The target was acylphosphatase from Bacillota.

Target sequence: MLRYQIRLTGWVQGVGLRWFINTRAAVNQCTGWVQNQWDGSVLCELQGEESNVDAVLKEIRQGNQFIVVEQMEIHEIPTQTESGFHIR

Starting nanobody, numbered sequentially along the chain: EVQLVESGGGTVQPGGSLRLSCEVSGTGISILLAGWDRQAPGKQRELVATIRSSGSIKYADSVKGRFAISRDKDKNTVYLEMNNLKPEDTAVYYCDVLYLPLGTTLMLYSWGQGTQVTVSS

Predicted starting complex, target first:
Amino acid sequence: MLRYQIRLTGWVQGVGLRWFINTRAAVNQCTGWVQNQWDGSVLCELQGEESNVDAVLKEIRQGNQFIVVEQMEIHEIPTQTESGFHIR
Amino acid sequence: EVQLVESGGGTVQPGGSLRLSCEVSGTGISILLAGWDRQAPGKQRELVATIRSSGSIKYADSVKGRFAISRDKDKNTVYLEMNNLKPEDTAVYYCDVLYLPLGTTLMLYSWGQGTQVTVSS
């Protein structure tokens, strides 16, 4: 069980990224949240088992025809008690 | 920012072997997680193998017993040994790493351009 704070830059706002991450986090049994930032980036906190978190990171990196992730900056942060994944 | 260069791809007959290499350019980095993904035409990208700095290794079920991931810490190189290759292993193979530049606490994630592997009868 680990938790990451992830900052995403690129073509990441207005392209369905928050919904994409929410869906992938749920499928991989991860908890946390994702939010658009004022500077055009997307900030995400993602918590789960190591292999599940790794899978979500790879899927975010892949993106799709509309979502283009140019950079992922990642910090490990303390885990917390929570349920579900939420779009903020 | 680091650069990843994959090599070792090519065309082989079924049952053949290939060794993929991924050279991670740059000094003063610590690789925390390295891996290989693949993407066949018309299919989704699929995880093949990962290796963490802890020594933890994971394989996709479709490649267990045939593929082996390893790394050379001295050269910052990640390898994928592929044995008993099958036509369904045909894909572009991508190397990726999660790394920590020395003197920082910010992990970064980088990936390569891919190398083609073709298994044809």

All structures and binding effects described here are computed predictions, and none was measured.

In round 1, with the binder carrying p.Arg52Tyr/p.Leu106Ser, affinity was predicted to fall. Arg52 in CDR2 had formed salt bridges with the target's Glu50 and Asp54, while Leu106 in CDR3 lay against its Glu73 and His75. The variant could not be placed reliably, and either the lost charge or the smaller side chain might have been responsible.

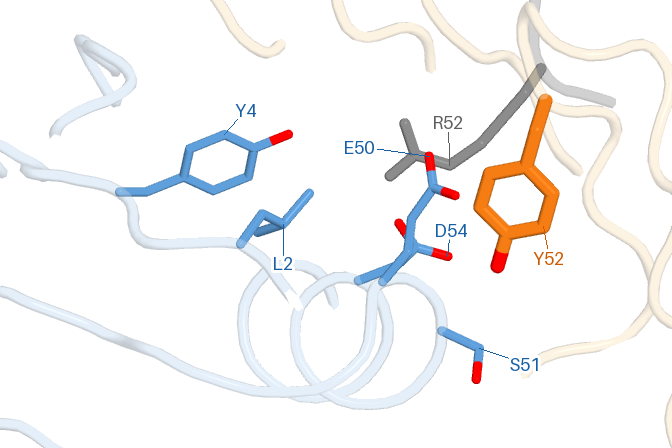
The p.Arg52Tyr change near target Tyr4, Glu50 and Asp54, with the old side chain gray, the new one orange and target residues blue. In every panel, a dashed line is a polar contact in that particular model; the discussion ignores those that don't recur across predictions.

With p.Arg52Val/p.Leu98Phe/p.Tyr109Arg in round 2, predicted binding was far weaker, and no dependable pose emerged. Besides removing the Arg52 salt bridges, this enlarged CDR3's Leu98, which had only grazed the target's Tyr4 and Ile74. It also put a positive charge where Tyr109 had rested on the target's Arg61 and Met72. Repulsion from Arg61 was plausible, but the three effects could not be separated.

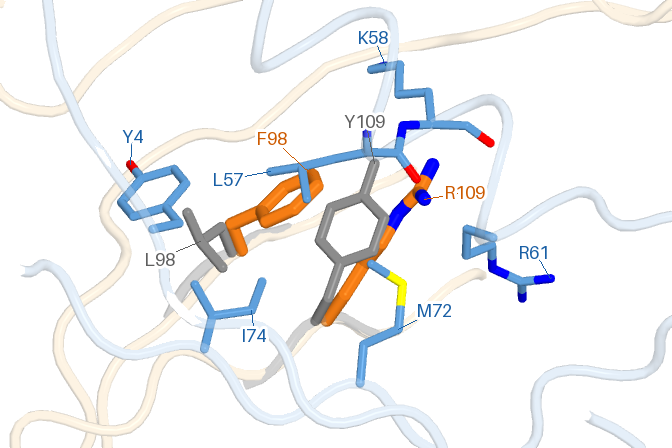
The p.Tyr109Arg/p.Leu98Phe changes superposed on the earlier pose, with target Tyr4, Arg61, Met72 and Ile74.

The p.Leu32Val/p.Leu33Tyr/p.Ser56Arg changes of round 3 were roughly neutral for predicted binding. In CDR1, position 32 stayed out of contact, while Tyr33 kept leucine's contact with the target's Asp54 and added packing and a hydrogen bond to Lys58. Arg56 in CDR2 gained a salt bridge to the target's Glu50. These additions brought no net benefit, so the starting design remained the incumbent.

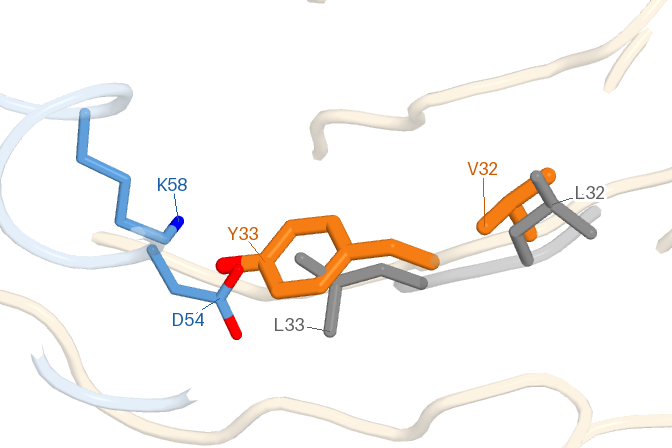
The p.Leu33Tyr/p.Leu32Val changes with target Asp54 and Lys58.

When the binder carried p.Arg52Tyr alone in round 4, its expected affinity dropped and its pose was again uncertain. This change was therefore enough to do harm without Ser106, presumably because a neutral ring could not replace arginine's pairing with the acidic Glu50 and Asp54 on the target's helix.

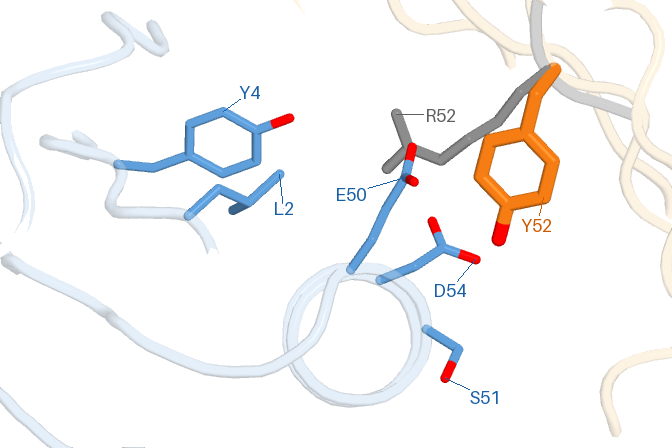
The p.Arg52Tyr change with target Tyr4, Glu50 and Asp54.

With p.Ser53Asp in round 5, the binder was modelled as binding better, and it became the incumbent. Neither serine nor aspartate at this CDR2 position touched the target consistently, so the contacts did not explain the gain.

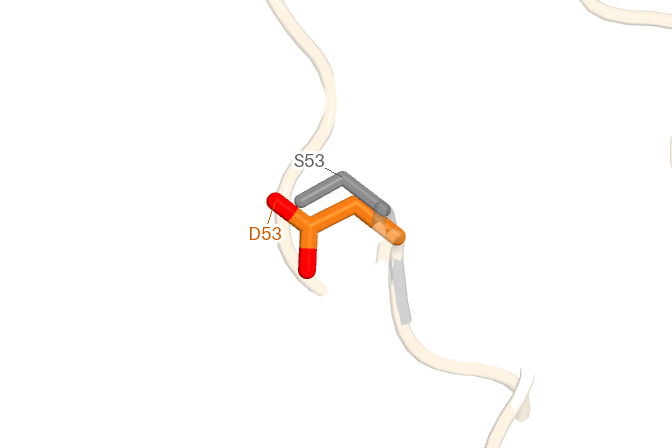
The p.Ser53Asp change, with no target residue close enough to draw.

Round 6's p.Leu33Arg change hurt predicted binding badly. Leucine had packed against the target's Asp54, but with arginine no reliable pose was found. Although Asp54 might have seemed a good partner, Tyr33 had shown that this position could also reach the target's Lys58, which would probably repel an arginine.

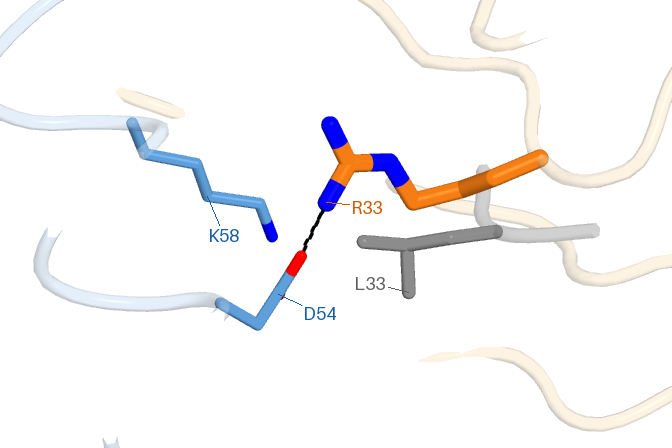
The p.Leu33Arg change with target Asp54 and Lys58.

Given p.Leu108Tyr in round 7, the binder's computed affinity rose, and the change was kept. Both residues at this CDR3 position packed on Glu73, in a strand of the target. A flat ring may have covered that side chain better, though no new partner appeared.

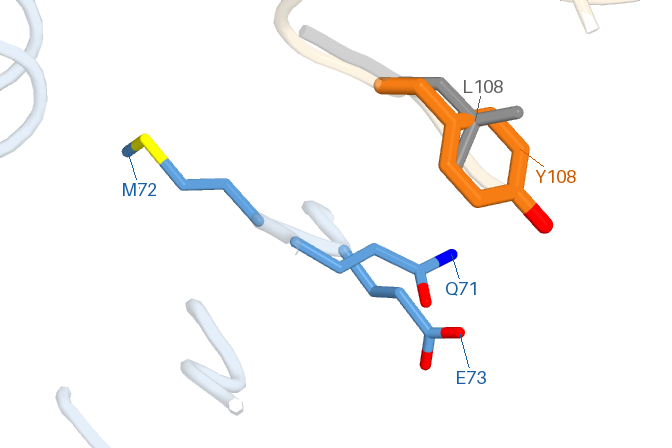
The p.Leu108Tyr change with target Gln71, Met72 and Glu73.

With p.Tyr108Trp in round 8, the model suggested weaker binding, so tyrosine stayed. Tryptophan reached the target's Gln71 as well as Glu73, but the binder's Leu106 and Tyr109 both lost contact with the target's Ile74. In this version of the loop, the larger ring may have unsettled its neighbours.

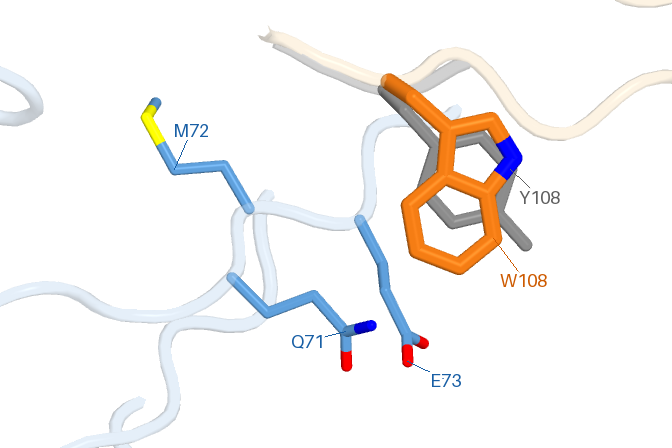
The p.Tyr108Trp change with target Gln71, Met72 and Glu73.

The p.Leu33Gln/p.Met107Ala pair in round 9 greatly impaired predicted binding and left no trustworthy pose. Met107 in CDR3 had nestled against the target's Tyr4, Ile74, His75 and Glu76, with a backbone hydrogen bond to Ile74. Alanine could hardly fill that space, but the polar replacement for Leu33, beside the target's Asp54, may also have contributed.

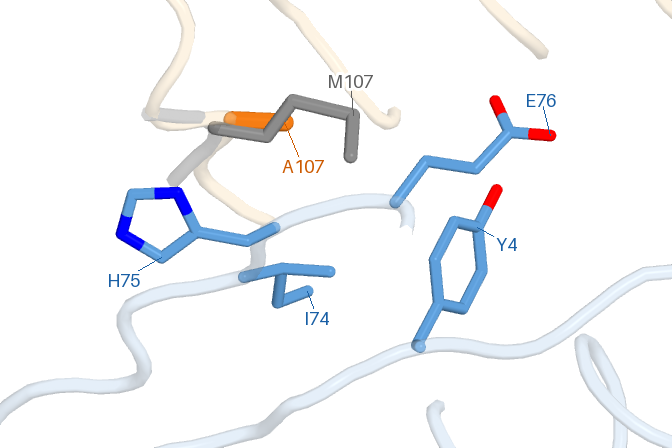
The p.Met107Ala change with target Tyr4, Ile74, His75 and Glu76.

Once the binder carried p.Gly35Asp/p.Ser56Arg in round 10, its predicted affinity increased, giving a new incumbent. Gly35 in CDR1 had scarcely reached the target's Lys58, whereas aspartate packed against it and formed a salt bridge. Arg56, replacing a serine with no stable contact, bridged to Glu50 and Asp54 and leaned on Ser51. The binder's Ser54 also gained a hydrogen bond to Glu50, although Asp53 now sat near that like charge and Leu47 left Lys58. Both new charges complemented the helix, but neither was tested alone.

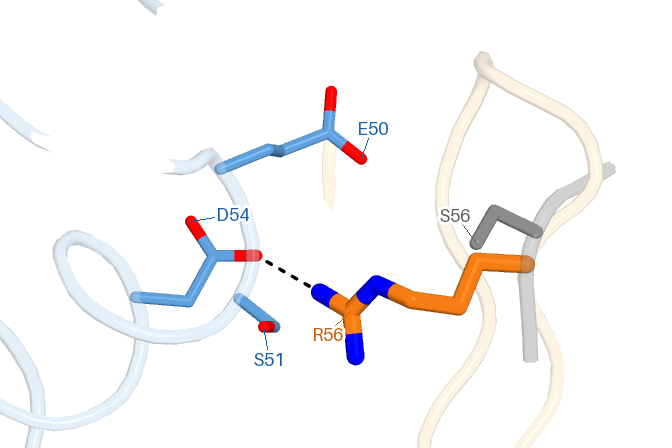
The p.Ser56Arg change with target Glu50, Ser51 and Asp54.

With p.Arg52Gln/p.Leu106Ser in round 11, expected binding was much poorer. Glutamine kept none of Arg52's contacts, which by then included a hydrogen bond to the target's Tyr4 alongside both salt bridges. Ser106 hydrogen-bonded to the target's Glu73 and His75 but gave up leucine's packing on Ile74, and Leu33 slipped off Asp54. The new hydrogen bonds apparently could not offset these losses.

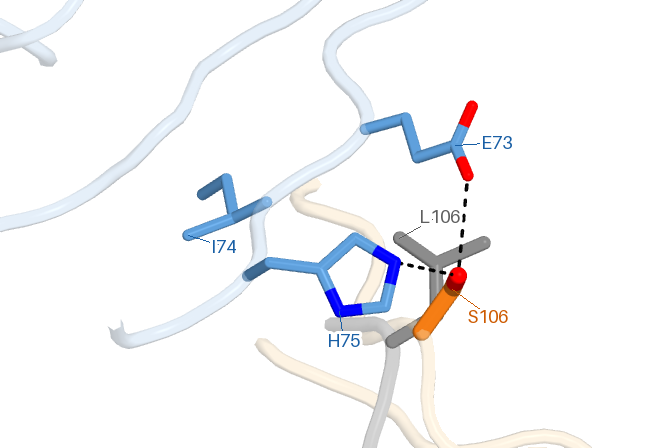
The p.Leu106Ser change with target Glu73, Ile74 and His75.

The p.Ser30Thr/p.Tyr99Ala/p.Leu100Arg changes in round 12 helped predicted binding and were carried forward. None of these positions, the first in CDR1 and the others in CDR3, held a steady target contact before or after. Elsewhere, the binder's Asp37 settled against Lys58 and Leu98 against Tyr4, while Leu106 left Ile74. The benefit may have been indirect, through loop shape.

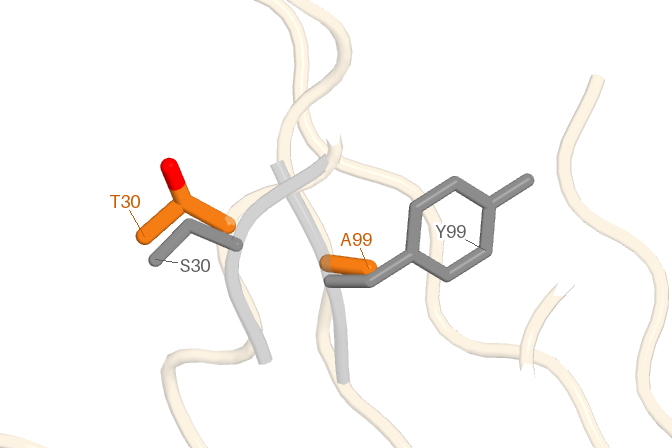
The p.Ser30Thr/p.Tyr99Ala changes, with no target residue close enough to draw.

When p.Pro101Ile/p.Tyr108Trp went into the binder in round 13, modelled affinity rose, and this variant became the incumbent. Trp108 covered the target's Gln71, Met72 and Glu73, where tyrosine had touched only Glu73. Position 101 remained out of contact, but the binder's Arg100 gained a salt bridge to Glu76, Thr105 a hydrogen bond to His75, and Glu1 another to Gln71. Since tryptophan had fared worse in round 8, its effect seemed to depend on context. Removing the proline, or the intervening changes, may have let CDR3 accommodate it.

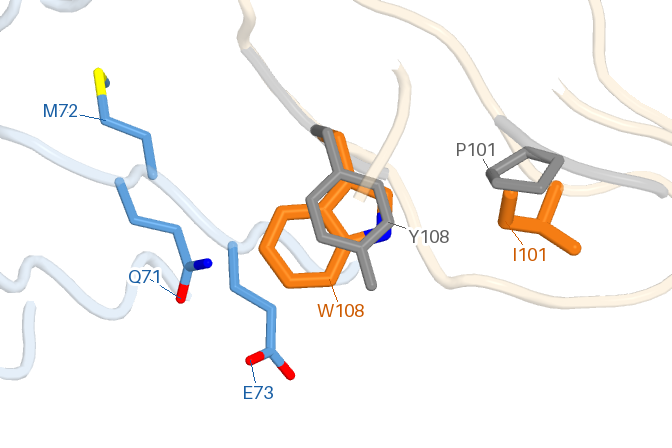
The p.Tyr108Trp/p.Pro101Ile changes with target Gln71, Met72 and Glu73.

With p.Tyr109Ile in round 14, the binder was predicted to bind far less well. Tyr109 had packed on the target's Leu57, Arg61 and Met72 and made a backbone hydrogen bond to Met72. Isoleucine held no lasting contact, and the pose shifted, with the binder's Thr104 taking over from Thr105 in backbone pairing with Glu76. A short, branched side chain probably could not span helix and strand as the ring had.

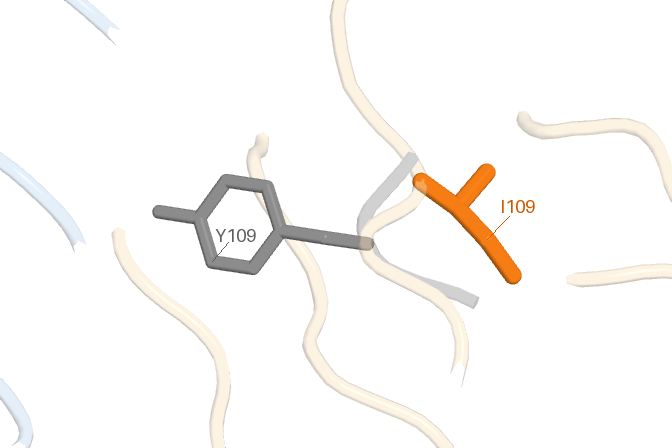
The p.Tyr109Ile change, with the old binder superposed on the new pose and no target residue close enough to draw.

Round 15's p.Arg52Asn/p.Arg100His changes sharply reduced predicted binding. Asn52 lost arginine's contacts with the target's Tyr4, Glu50 and Asp54, and His100 lost the salt bridge to Glu76. The binder's Arg56 also let go of Ser51 and Asp54, suggesting that Arg52 helped hold CDR2 in place, although the two changes were not separated.

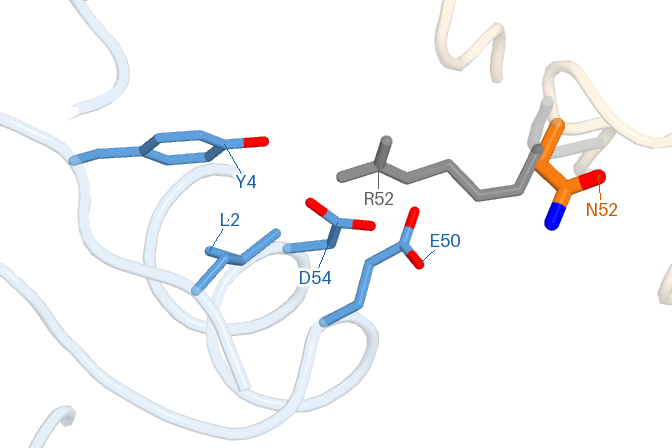
The p.Arg52Asn change with target Tyr4, Glu50 and Asp54.

With the binder carrying p.Leu106Ile/p.Tyr109Ile in round 16, computed affinity fell steeply. Ile109 again lost all of tyrosine's contacts, and the pose moved. Ile106 exchanged leucine's packing on the target's Glu73 and His75 for packing and a backbone hydrogen bond with Ile74, while Asp35 and Asp37 stopped packing on Lys58. Ile106 thus failed to rescue a change that had been damaging by itself.

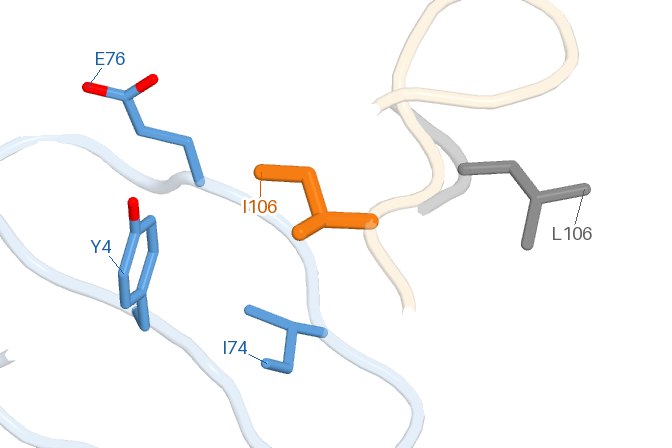
The p.Leu106Ile change, with the old binder superposed on the new pose, near target Tyr4, Ile74 and Glu76.

The best design overall came from round 13 and carried p.Ser30Thr/p.Gly35Asp/p.Ser53Asp/p.Ser56Arg/p.Tyr99Ala/p.Leu100Arg/p.Pro101Ile/p.Leu108Trp. It was predicted to bind far better than the start, with a confidently modelled interface.

Its sequence: EVQLVESGGGTVQPGGSLRLSCEVSGTGITILLADWDRQAPGKQRELVATIRDSGRIKYADSVKGRFAISRDKDKNTVYLEMNNLKPEDTAVYYCDVLARILGTTLMWYSWGQGTQVTVSS

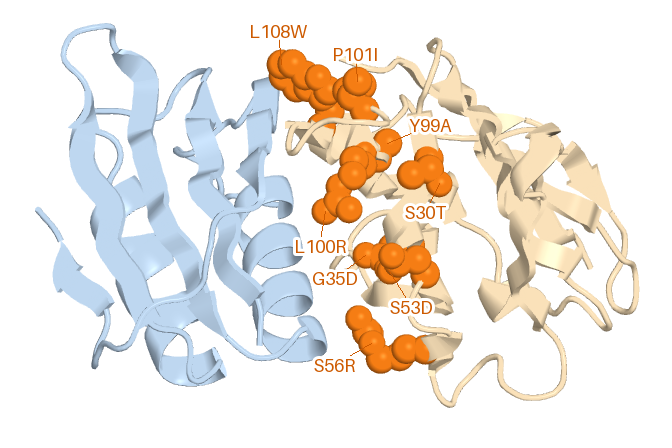
The whole final complex, with the target pale blue, the binder pale orange and side chains that differ from the start as orange spheres.

The predictions favored a binder that matched the charges along the target's helix. Arginines at binder positions 52 and 56 met Glu50 and Asp54, while aspartates at 35, 37 and 96 met Lys58, with Asp96 also reaching Arg61. Between these groups, position 33 suited leucine and appeared to tolerate tyrosine.

Along the target's strand from Gln71 to Glu76, they favored backbone pairing through Thr105, Met107 and Tyr109, supported by large side chains: leucine at 106, methionine at 107, an aromatic at 108 and tyrosine at 109. Tyrosine helped at 108, whereas tryptophan succeeded only in the later loop containing Ile101 and Arg100, the latter paired with Glu76.

They most clearly disfavored arginine at 33, isoleucine at 109 and loss of Arg52, since every variant lacking that arginine fared worse. Trimming Met107 was also suspect, though never tested alone.